A leucine on an exposed helix, with a methionine beside it and charged side chains all around, marked this site on cytochrome c from Hydrogenimonas. The binder was a nanobody of 122 residues.

Target sequence, possibly one domain of the protein: MKKIVLTMLIMTGLLCAESYTKADRIKDMHKMAGGMKLIQNGFLYRCPEHSCLIDGAERILGVVKTLETQEMKDFLPEDQKYAYKFGQKSARMIELYAKDLIDSAKSNNMDDALEDYNQILRQCASCHLRLRK

Starting nanobody: QVQLQESGGGSVQAGGSLKLSCAASGRDISTFIIGWFRQAPGQDREFVATISHRDSTSYADSVKGRFTISRDNAKNTGYLQMNSLKPEDTAVYYCAALDPPDGDGFDMEWYWGQGTQVTVSS

Co-folded model of the target and the binder:
């Protein structure tokens, strides 16, 4: 009985949702920045089949879903609930634009791809320049 | 400037389907992002789905696989197809449209409809 209870508590503990820490946010922001750098390189250098744009946007998509649900209390004003909702909205907008960027790059529509990148950057700026504490 | 009118709400039994419409007037919204949000009594308004002007989509986890957002720019209209409805989907559903910022840095602004009631009974 004690082994079974301990095993269940350990398994329950491993299955419990962990809080999103400052270290988690920094790691995710490094992944976002890496994606943005690849996209920038895709406009500055010739990557086969626009692969730098596509890979950069896919890296962003791999992280952005997590940001859509996080409050990032170490980064955003803790006393303003609407700042968290705005940050989550910005993450959803980035998801949409990153998907559009992949489609534009695959279709070789580079004017649209550039506009998609501009919109992603604008969403980044909305938090980093206007909302961060 | 932009007016949004939702329609297609109503009552349905669990497992049923409804299709919501969001007709825009005042401006052509073909370049806007269209979104659906919902609010149950006593709850905060929650995100349901969005669609870009080029038909990229994002869904809340609670509706993914059951709901489909779409748009018909020729009709200046967005849609939300809701299948496999559950009592937990009972809410007022709001359409929203967002004019993305241009290179001049204009403020982003959502336009909102008045809402349409969806009621799903057991």
């Amino acid at each position: 009985m004690k082994k079974i209870v301990l095993t269940m508590l350990i398994m329950t503990g491993l299955l419990c949702a962990e809080s999103y820490t400052k270290a988690d946010r920094i790691k995710d922001m490094h992944k976002m920045a890496g994606g943005m750098k690849l996209i920038q390189n895709g406009f500055l250098y010739r990557c086969p089949e626009h692969s730098c744009l596509i890979d950069g946007a896919e890296r962003i998509l791999g992280v952005v879903k997590t940001l859509e649900t996080q409050e990032m209390k170490d980064f955003l004003p803790e006393d303003q609930k609407y700042a968290y909702k705005f940050g989550q909205k910005s993450a959803r907008m980035i998801e949409l634009y990153a998907k559009d960027l992949i489609d534009s790059a695959k279709s070789n529509n580079m004017d649209d791809a550039l506009e998609d990148y501009n919109q992603i950057l604008r969403q980044c700026a909305s938090c980093h320049l206007r909302l961060r504490k | 400037q932009v007016q949004l009118q939702e329609s297609g709400g109503g009552s349905v039994q669990a497992g049923g389907s409804l299709k919501l419409s969001c007709a825009a007037s005042g401006r052509d919204i073909s370049t806007f992002i269209i979104g659906w949000f919902r609010q149950a009594p006593g709850q905060d308004r929650e995100f349901v789905a969005t669609i870009s002007h080029r038909d990229s989509t994002s869904y809340a986890d609670s509706v993914k696989g059951r709901f489909t957002i779409s748009r018909d720019n020729a009709k200046n209209t967005g849609y939300l197809q809701m299948n496999s409805l559950k009592p937990e989907d009972t809410a007022v559903y709001y359409c929203a449209a967002l004019d993305p910022p241009d290179g001049d840095g204009f403020d982003m602004e959502w336009y909102w409809g008045q809402g349409t009631q969806v009621t799903v009974s057991s």

Nothing here was measured: the structures were predicted, and each effect on binding was a computational judgment of the modelled interface. Numbering runs sequentially along each chain, with no antibody scheme.

At the start, the binder's Ile33 lay against target Leu96 and Met93, the leucine and methionine above. CDR2 made polar contacts around target Asp100, and CDR3 reached target Gln119. Every swap was made on the incumbent, meaning the best nanobody so far.

## Design 1: S58V

Ser58 in CDR2 hydrogen-bonded to target Glu95. With valine there, the design ranked worse and was dropped. It had no reliable binding pose. Valine lacks the hydroxyl for that bond, which may have mattered in this version of the loop.

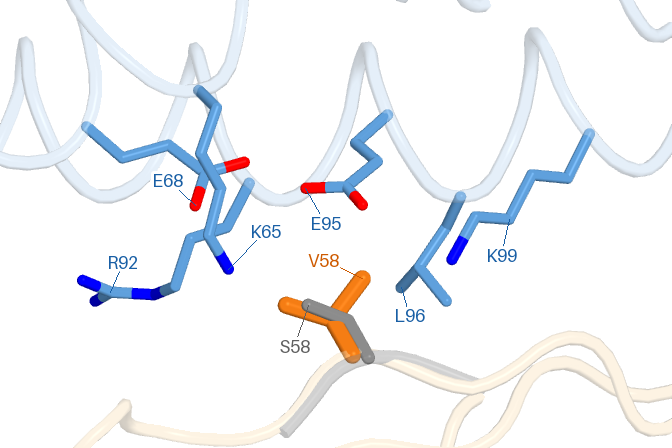
S58V, with the old side chain in gray, the new one in orange and target residues including Glu95 and Leu96 in blue. Dashes in these pictures mark polar contacts in a single prediction; the text goes by what most predictions agree on, which may be fewer bonds.

## Design 2: D102T

Asp102 in CDR3 only grazed target Arg122. The calculation disfavored threonine, so the starting sequence stayed. The swap removed a negative charge near an arginine, but so faint a contact explained little, and the variant's placement was uncertain.

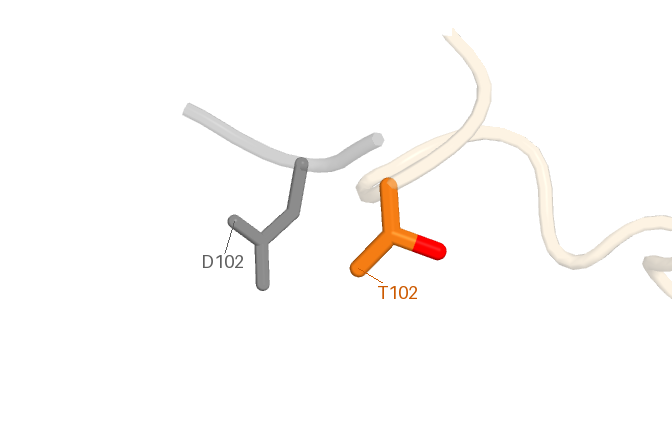
D102T, with the variant laid onto the incumbent's pose.

## Design 3: H53S+S58V

The binder's His53 had no stable target contact, and Ser58 still had its hydrogen bond to target Glu95. This pair ranked better and became the incumbent.

Val58 packed against target Glu95 and Leu96, while Ser53 found no lasting partner. The binder's Ser52 also gained packing on Leu96, and its Asp61 formed a salt bridge with target Lys65. Since S58V alone had ranked worse, H53S made the difference in that background. Perhaps the smaller residue let CDR2 settle where valine's nonpolar surface was useful.

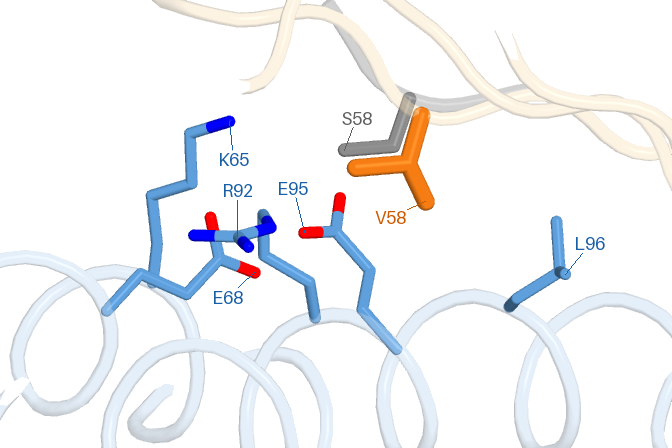
S58V beside target Arg92, Glu95 and Leu96.

## Design 4: T57I+V58S+L98G+F106M

In CDR2, Thr57 had a backbone hydrogen bond to target Lys99, and Val58 rested on target Glu95 and Leu96. In CDR3, Leu98 brushed target Met93, while Phe106 lay on target Ser126 and Arg130 with a backbone bond to the latter.

The set was predicted to destabilize the complex strongly and was discarded. No dependable pose emerged. Lost nonpolar packing was a plausible cause, though no single swap could be blamed.

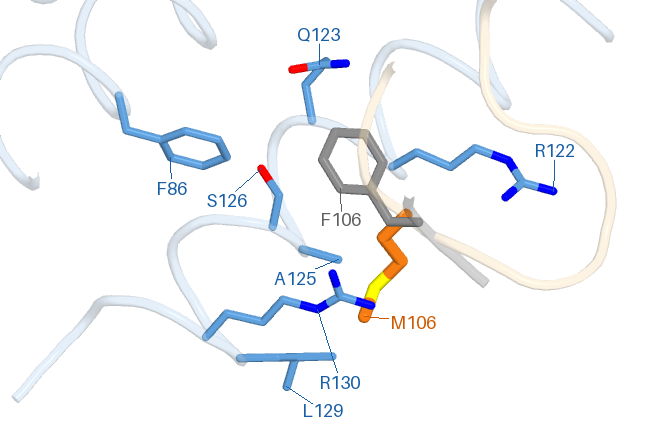
F106M among target residues including Phe86, Ser126 and Arg130.

## Design 5: D107Y

Asp107 in CDR3 made marginal contact with target Arg130. Tyrosine ranked far worse, and the aspartate stayed. The variant could not be placed with confidence. A small acid may suit this arginine-bearing stretch better than a bulky neutral ring, although the light contact did not explain so large a drop.

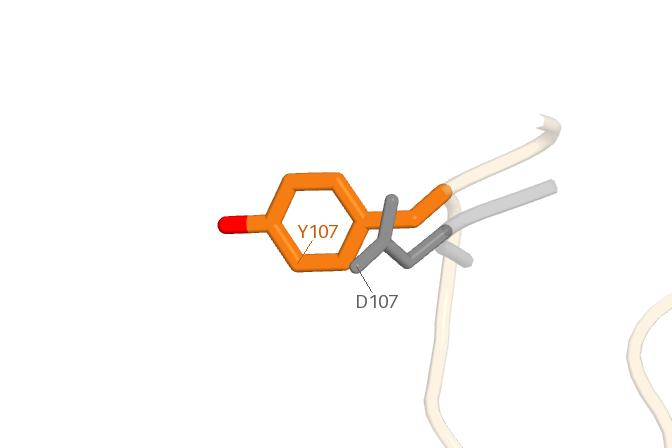
D107Y in the binder's CDR3.

## Design 6: G103D+F106T

The binder's Gly103 skimmed target Arg122, and its Phe106 covered target Ser126 and Arg130. The calculation heavily disfavored the pair, leaving the incumbent in place. There was no trustworthy pose to inspect. Threonine offers much less packing surface than phenylalanine, and replacing glycine restricts the backbone, so either could have contributed.

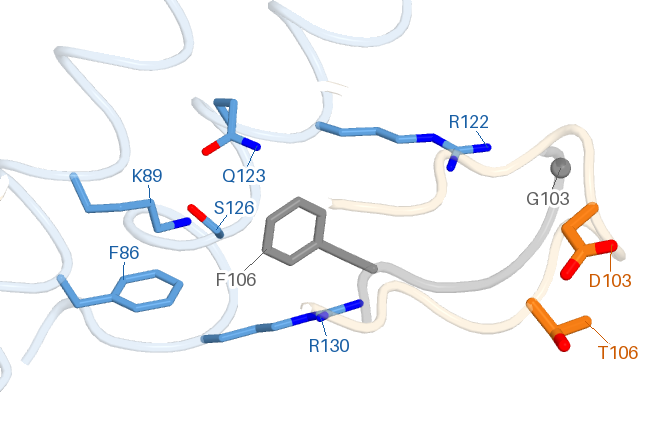
G103D+F106T laid onto the incumbent's pose, near target Arg122, Ser126 and Arg130.

## Design 7: S52G+D102Y

Ser52 in CDR2 touched target Leu96 and hydrogen-bonded to target Asp100, whereas the binder's Asp102 now had no consistent partner. The design ranked far worse and was set aside. Its binding mode was unresolved. Glycine removed the hydroxyl that suited Asp100, but the tyrosine could also have been responsible.

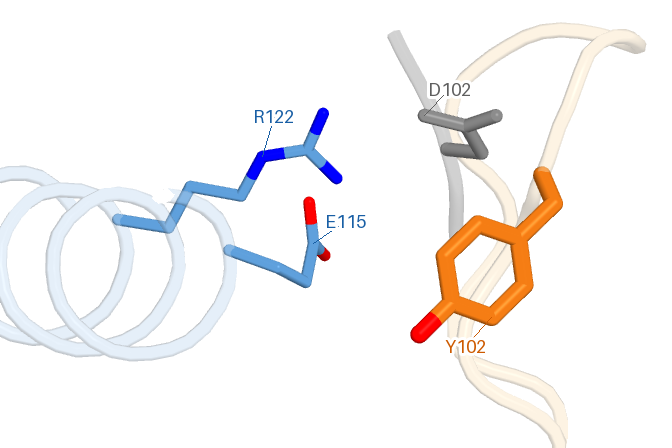
D102Y overlaid on the incumbent's pose, with target Glu115 and Arg122.

## Design 8: G105N+F106P

Gly105 in CDR3 made no regular contact, while neighboring Phe106 had its packing and backbone bond at target Arg130. A large destabilization was predicted, so neither swap was kept. No convincing pose was found. Proline removes both the aromatic ring and the backbone NH, which made it a reasonable suspect, though it was not tested alone.

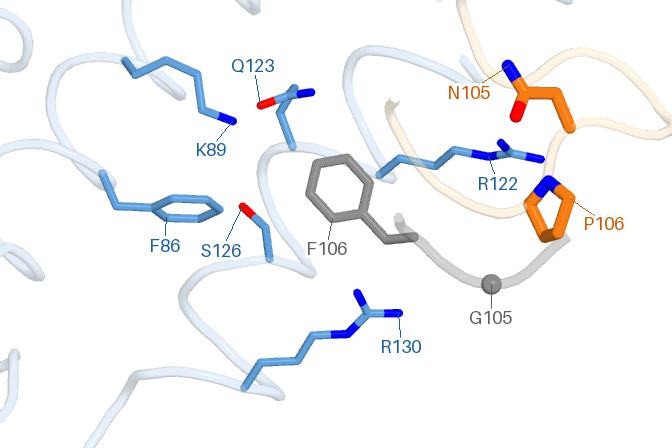
G105N+F106P placed on the incumbent's pose, near target Phe86, Ser126 and Arg130.

## Design 9: M108E

Met108 in CDR3 only just reached target Gln123. Glutamate was strongly favored by the calculation and was carried forward.

Glu108 itself made no persistent contact, but the binder's Asp104 gained a backbone hydrogen bond to target Lys89. The contacts did not account for a gain this size. An acid may have suited the nearby basic surface better than a loosely held methionine, or it may have shifted the loop.

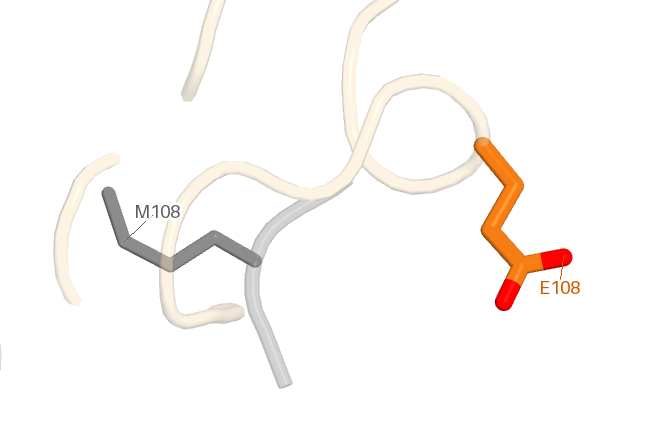
M108E, with the previous binder laid onto the new pose.

## Design 10: T50W+S52Y+D104P+F106Y

In CDR2, Thr50 grazed target Leu96, and Ser52 engaged both Leu96 and target Asp100. In CDR3, Phe106 now leaned on target Phe86. The binder's Asp104 had salt bridges to target Arg122 and Arg130, backbone bonds to Lys89 and Gln123, and packing on Ser126.

The combination ranked far worse, and the incumbent held. Without a credible pose, crowding at position 52 and a proline-constrained CDR3 remained guesses.

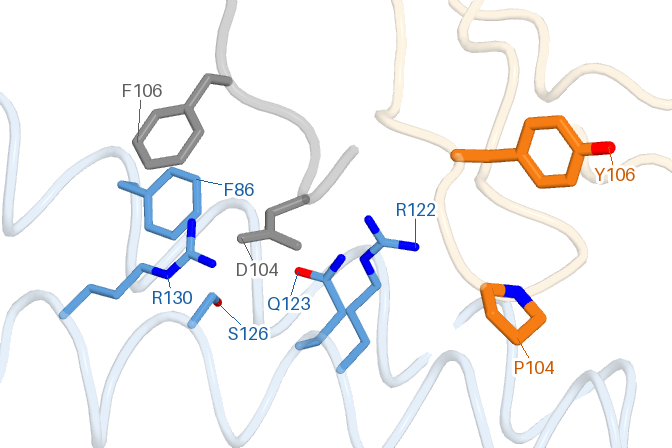
D104P+F106Y superimposed on the incumbent's pose, with target Phe86, Arg122 and Arg130.

## Design 11: R54E+S56T+G103F+G105N

Arg54 in CDR2 formed salt bridges with target Asp100, Asp112 and Asp116 and a hydrogen bond to target Ser104. The binder's Ser56 also bonded to Asp100. In CDR3, Gly103 lightly touched target Arg122, as Gly105 did target Phe86, Lys89 and Met93.

These swaps were predicted to destabilize the complex greatly and were rejected. The pose was uncertain. Glutamate facing a cluster of aspartates suggested charge repulsion, although the other swaps may have contributed.

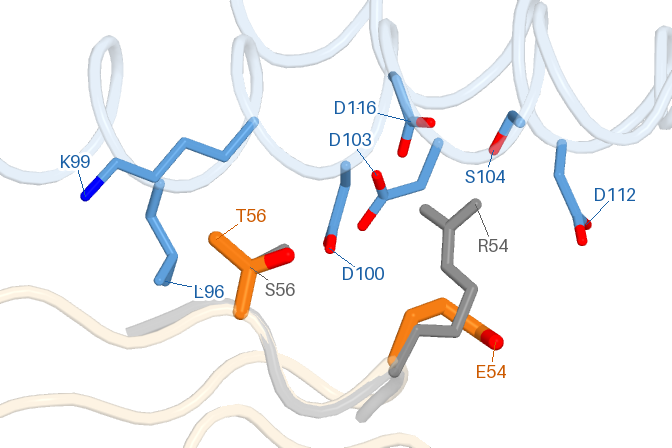
R54E+S56T laid onto the incumbent's pose, facing target Asp100, Ser104, Asp112 and Asp116.

## Design 12: G103R

The binder's Gly103 sat at the fringe of target Arg122. Arginine ranked about level, so glycine was retained.

Arg103 likewise only brushed Arg122. Elsewhere, binder Thr50 gained packing on target Leu96, binder Phe106 on target Ala125, and binder Asp102 a backbone bond to Arg122. Against that, binder Val58 lost target Arg92, and binder Asp104 lost its bond to target Lys89 and its bridge to Arg122. The gains and losses may have cancelled.

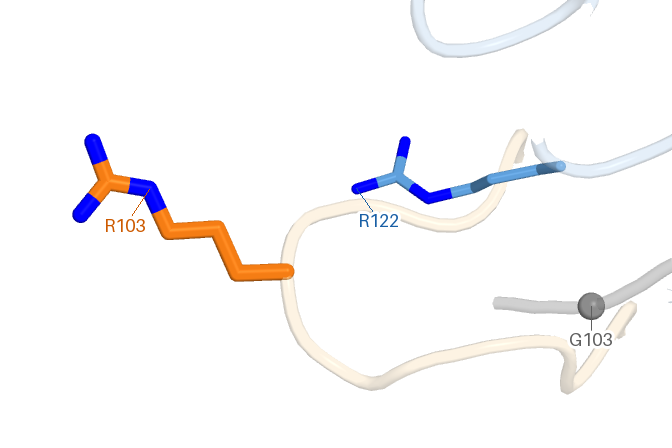
G103R beside target Arg122, with the previous binder laid onto the new pose.

## Design 13: D55G+D102T+D104Y+G105N

The binder's Asp55 had no steady partner, and its Asp102 and Gly105 made only glancing contacts. Its Asp104 held a polar network that included target Arg122 and Arg130. The calculation favored this design, which became the incumbent.

Gly55 stayed free, Thr102 and Tyr104 merely skimmed Arg122, and Asn105 made a backbone hydrogen bond to it. The binder's Phe106 moved from target Phe86 onto Arg122, its Pro101 gained a backbone bond to target Gln119, and its Thr50 packed against target Leu96. A rearranged CDR3 may have repaid the lost salt bridges. No swap could take sole credit, and both D102T and G105N had appeared in worse-ranked designs.

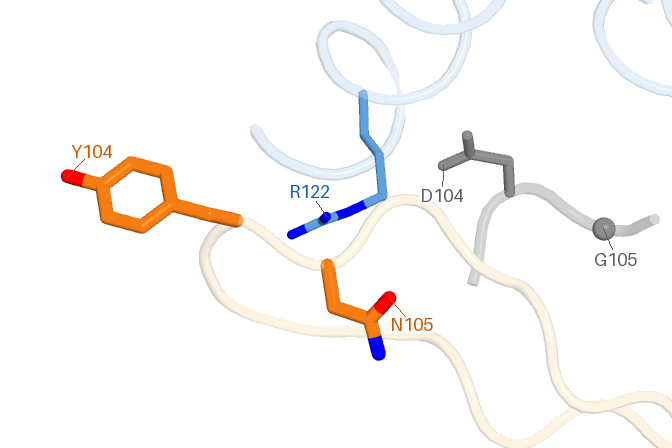
D104Y+G105N near target Arg122, with the previous binder overlaid on the new pose.

## Design 14: T50Y

Thr50 in CDR2 rested against target Leu96. Tyrosine left predicted stability essentially unchanged and was not adopted. Its ring spread across target Arg92, Met93 and Leu96, so there appeared to be room, but the extra packing brought no net benefit.

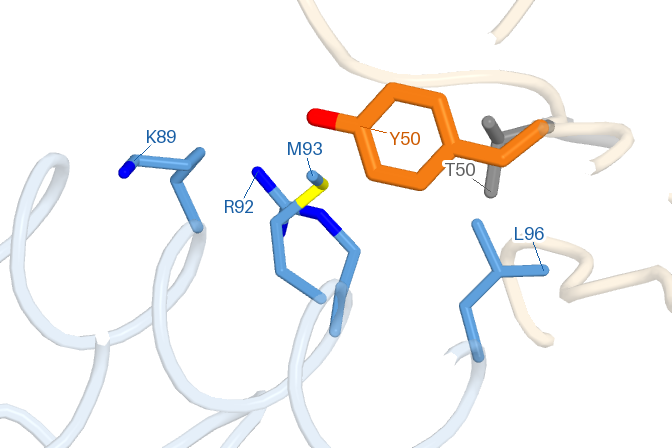
T50Y with target Lys89, Arg92, Met93 and Leu96.

## Design 15: I33L

Ile33 in CDR1 sat on target Met93, Leu96 and Tyr97. The calculation had no real preference between the isomers, and isoleucine stayed. Leu33 kept only Leu96, while the binder's Glu108 picked up packing on Met93, possibly compensating.

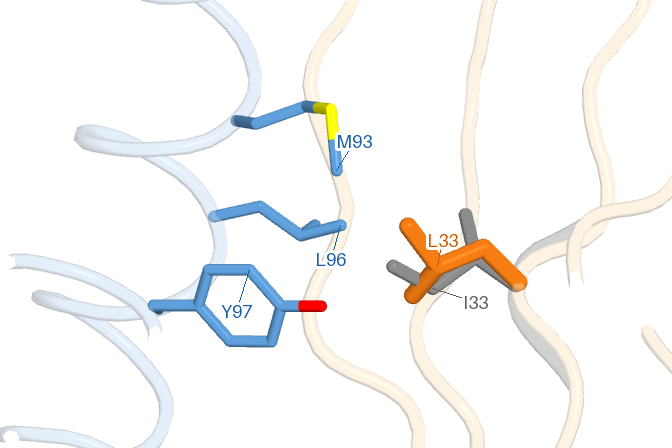
I33L against target Met93, Leu96 and Tyr97.

## Design 16: R54N+Y59D+G103W+E108R

The binder's Arg54 engaged the target's aspartate cluster, and its Tyr59 and Gly103 had backbone bonds to target Lys65 and Arg122, respectively. Its Glu108 by now formed a salt bridge with target Lys89 and a hydrogen bond to target Gln123.

This design ranked far worse and was not kept. It gave no reliable pose. Removing a positive charge from the aspartates and putting one near Lys89 plausibly spoiled the charge match, though neither effect was isolated.

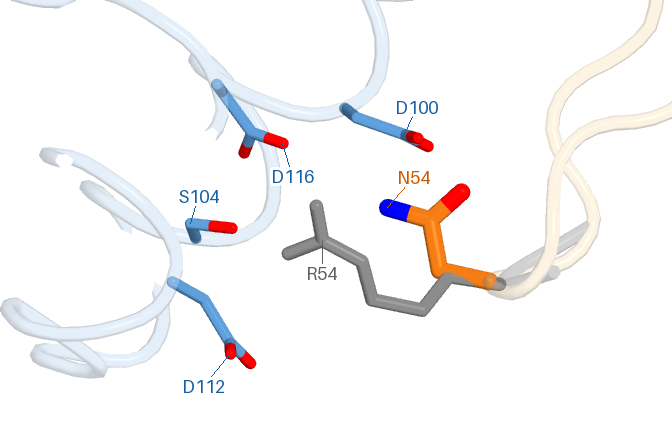
R54N laid onto the incumbent's pose, with target Asp100, Ser104, Asp112 and Asp116.

## What the predictions favored

Design 13 was the overall best and ranked far better than the start. It carried H53S+D55G+S58V+D102T+D104Y+G105N+M108E.

Final sequence: QVQLQESGGGSVQAGGSLKLSCAASGRDISTFIIGWFRQAPGQDREFVATISSRGSTVYADSVKGRFTISRDNAKNTGYLQMNSLKPEDTAVYYCAALDPPTGYNFDEEWYWGQGTQVTVSS

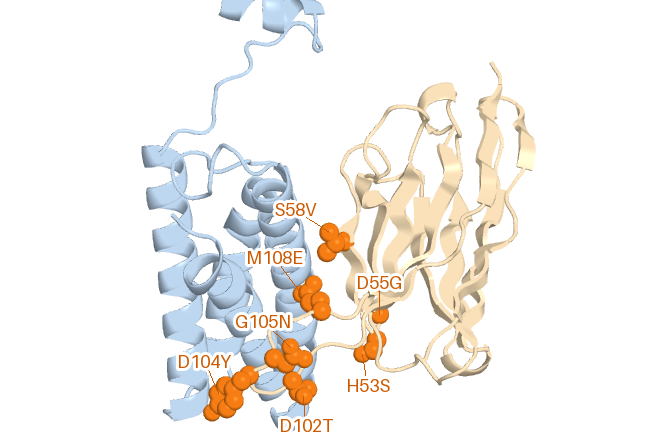
The final complex, with the target in pale blue, the binder in pale orange and side chains that differ from the start as orange spheres.

The predictions favored modest packing around target Leu96, supplied by binder Ile33, Thr50 and Val58, the last helping only alongside Ser53. Leucine at 33 and tyrosine at 50 were tolerated without gain. The target's acidic patch around Asp100 was matched by the positive charge of binder Arg54 and the small hydroxyl side chains of Ser52 and Ser56.

Much of the target's basic surface was met by acids. Binder Asp44 paired with target Lys81 and Lys85, binder Asp107 with target Arg130, and binder Glu108, the clearest single gain, with target Lys89. Target Arg122 was instead held by CDR3 backbone bonds and the ring of binder Phe106.

The calculations argued against a bulky neutral residue at binder position 107. Every design that replaced Ser52, Arg54 or Phe106, or reversed the charge at 108, also ranked far worse. Those swaps always came with others, so the case for keeping each residue was suggestive only.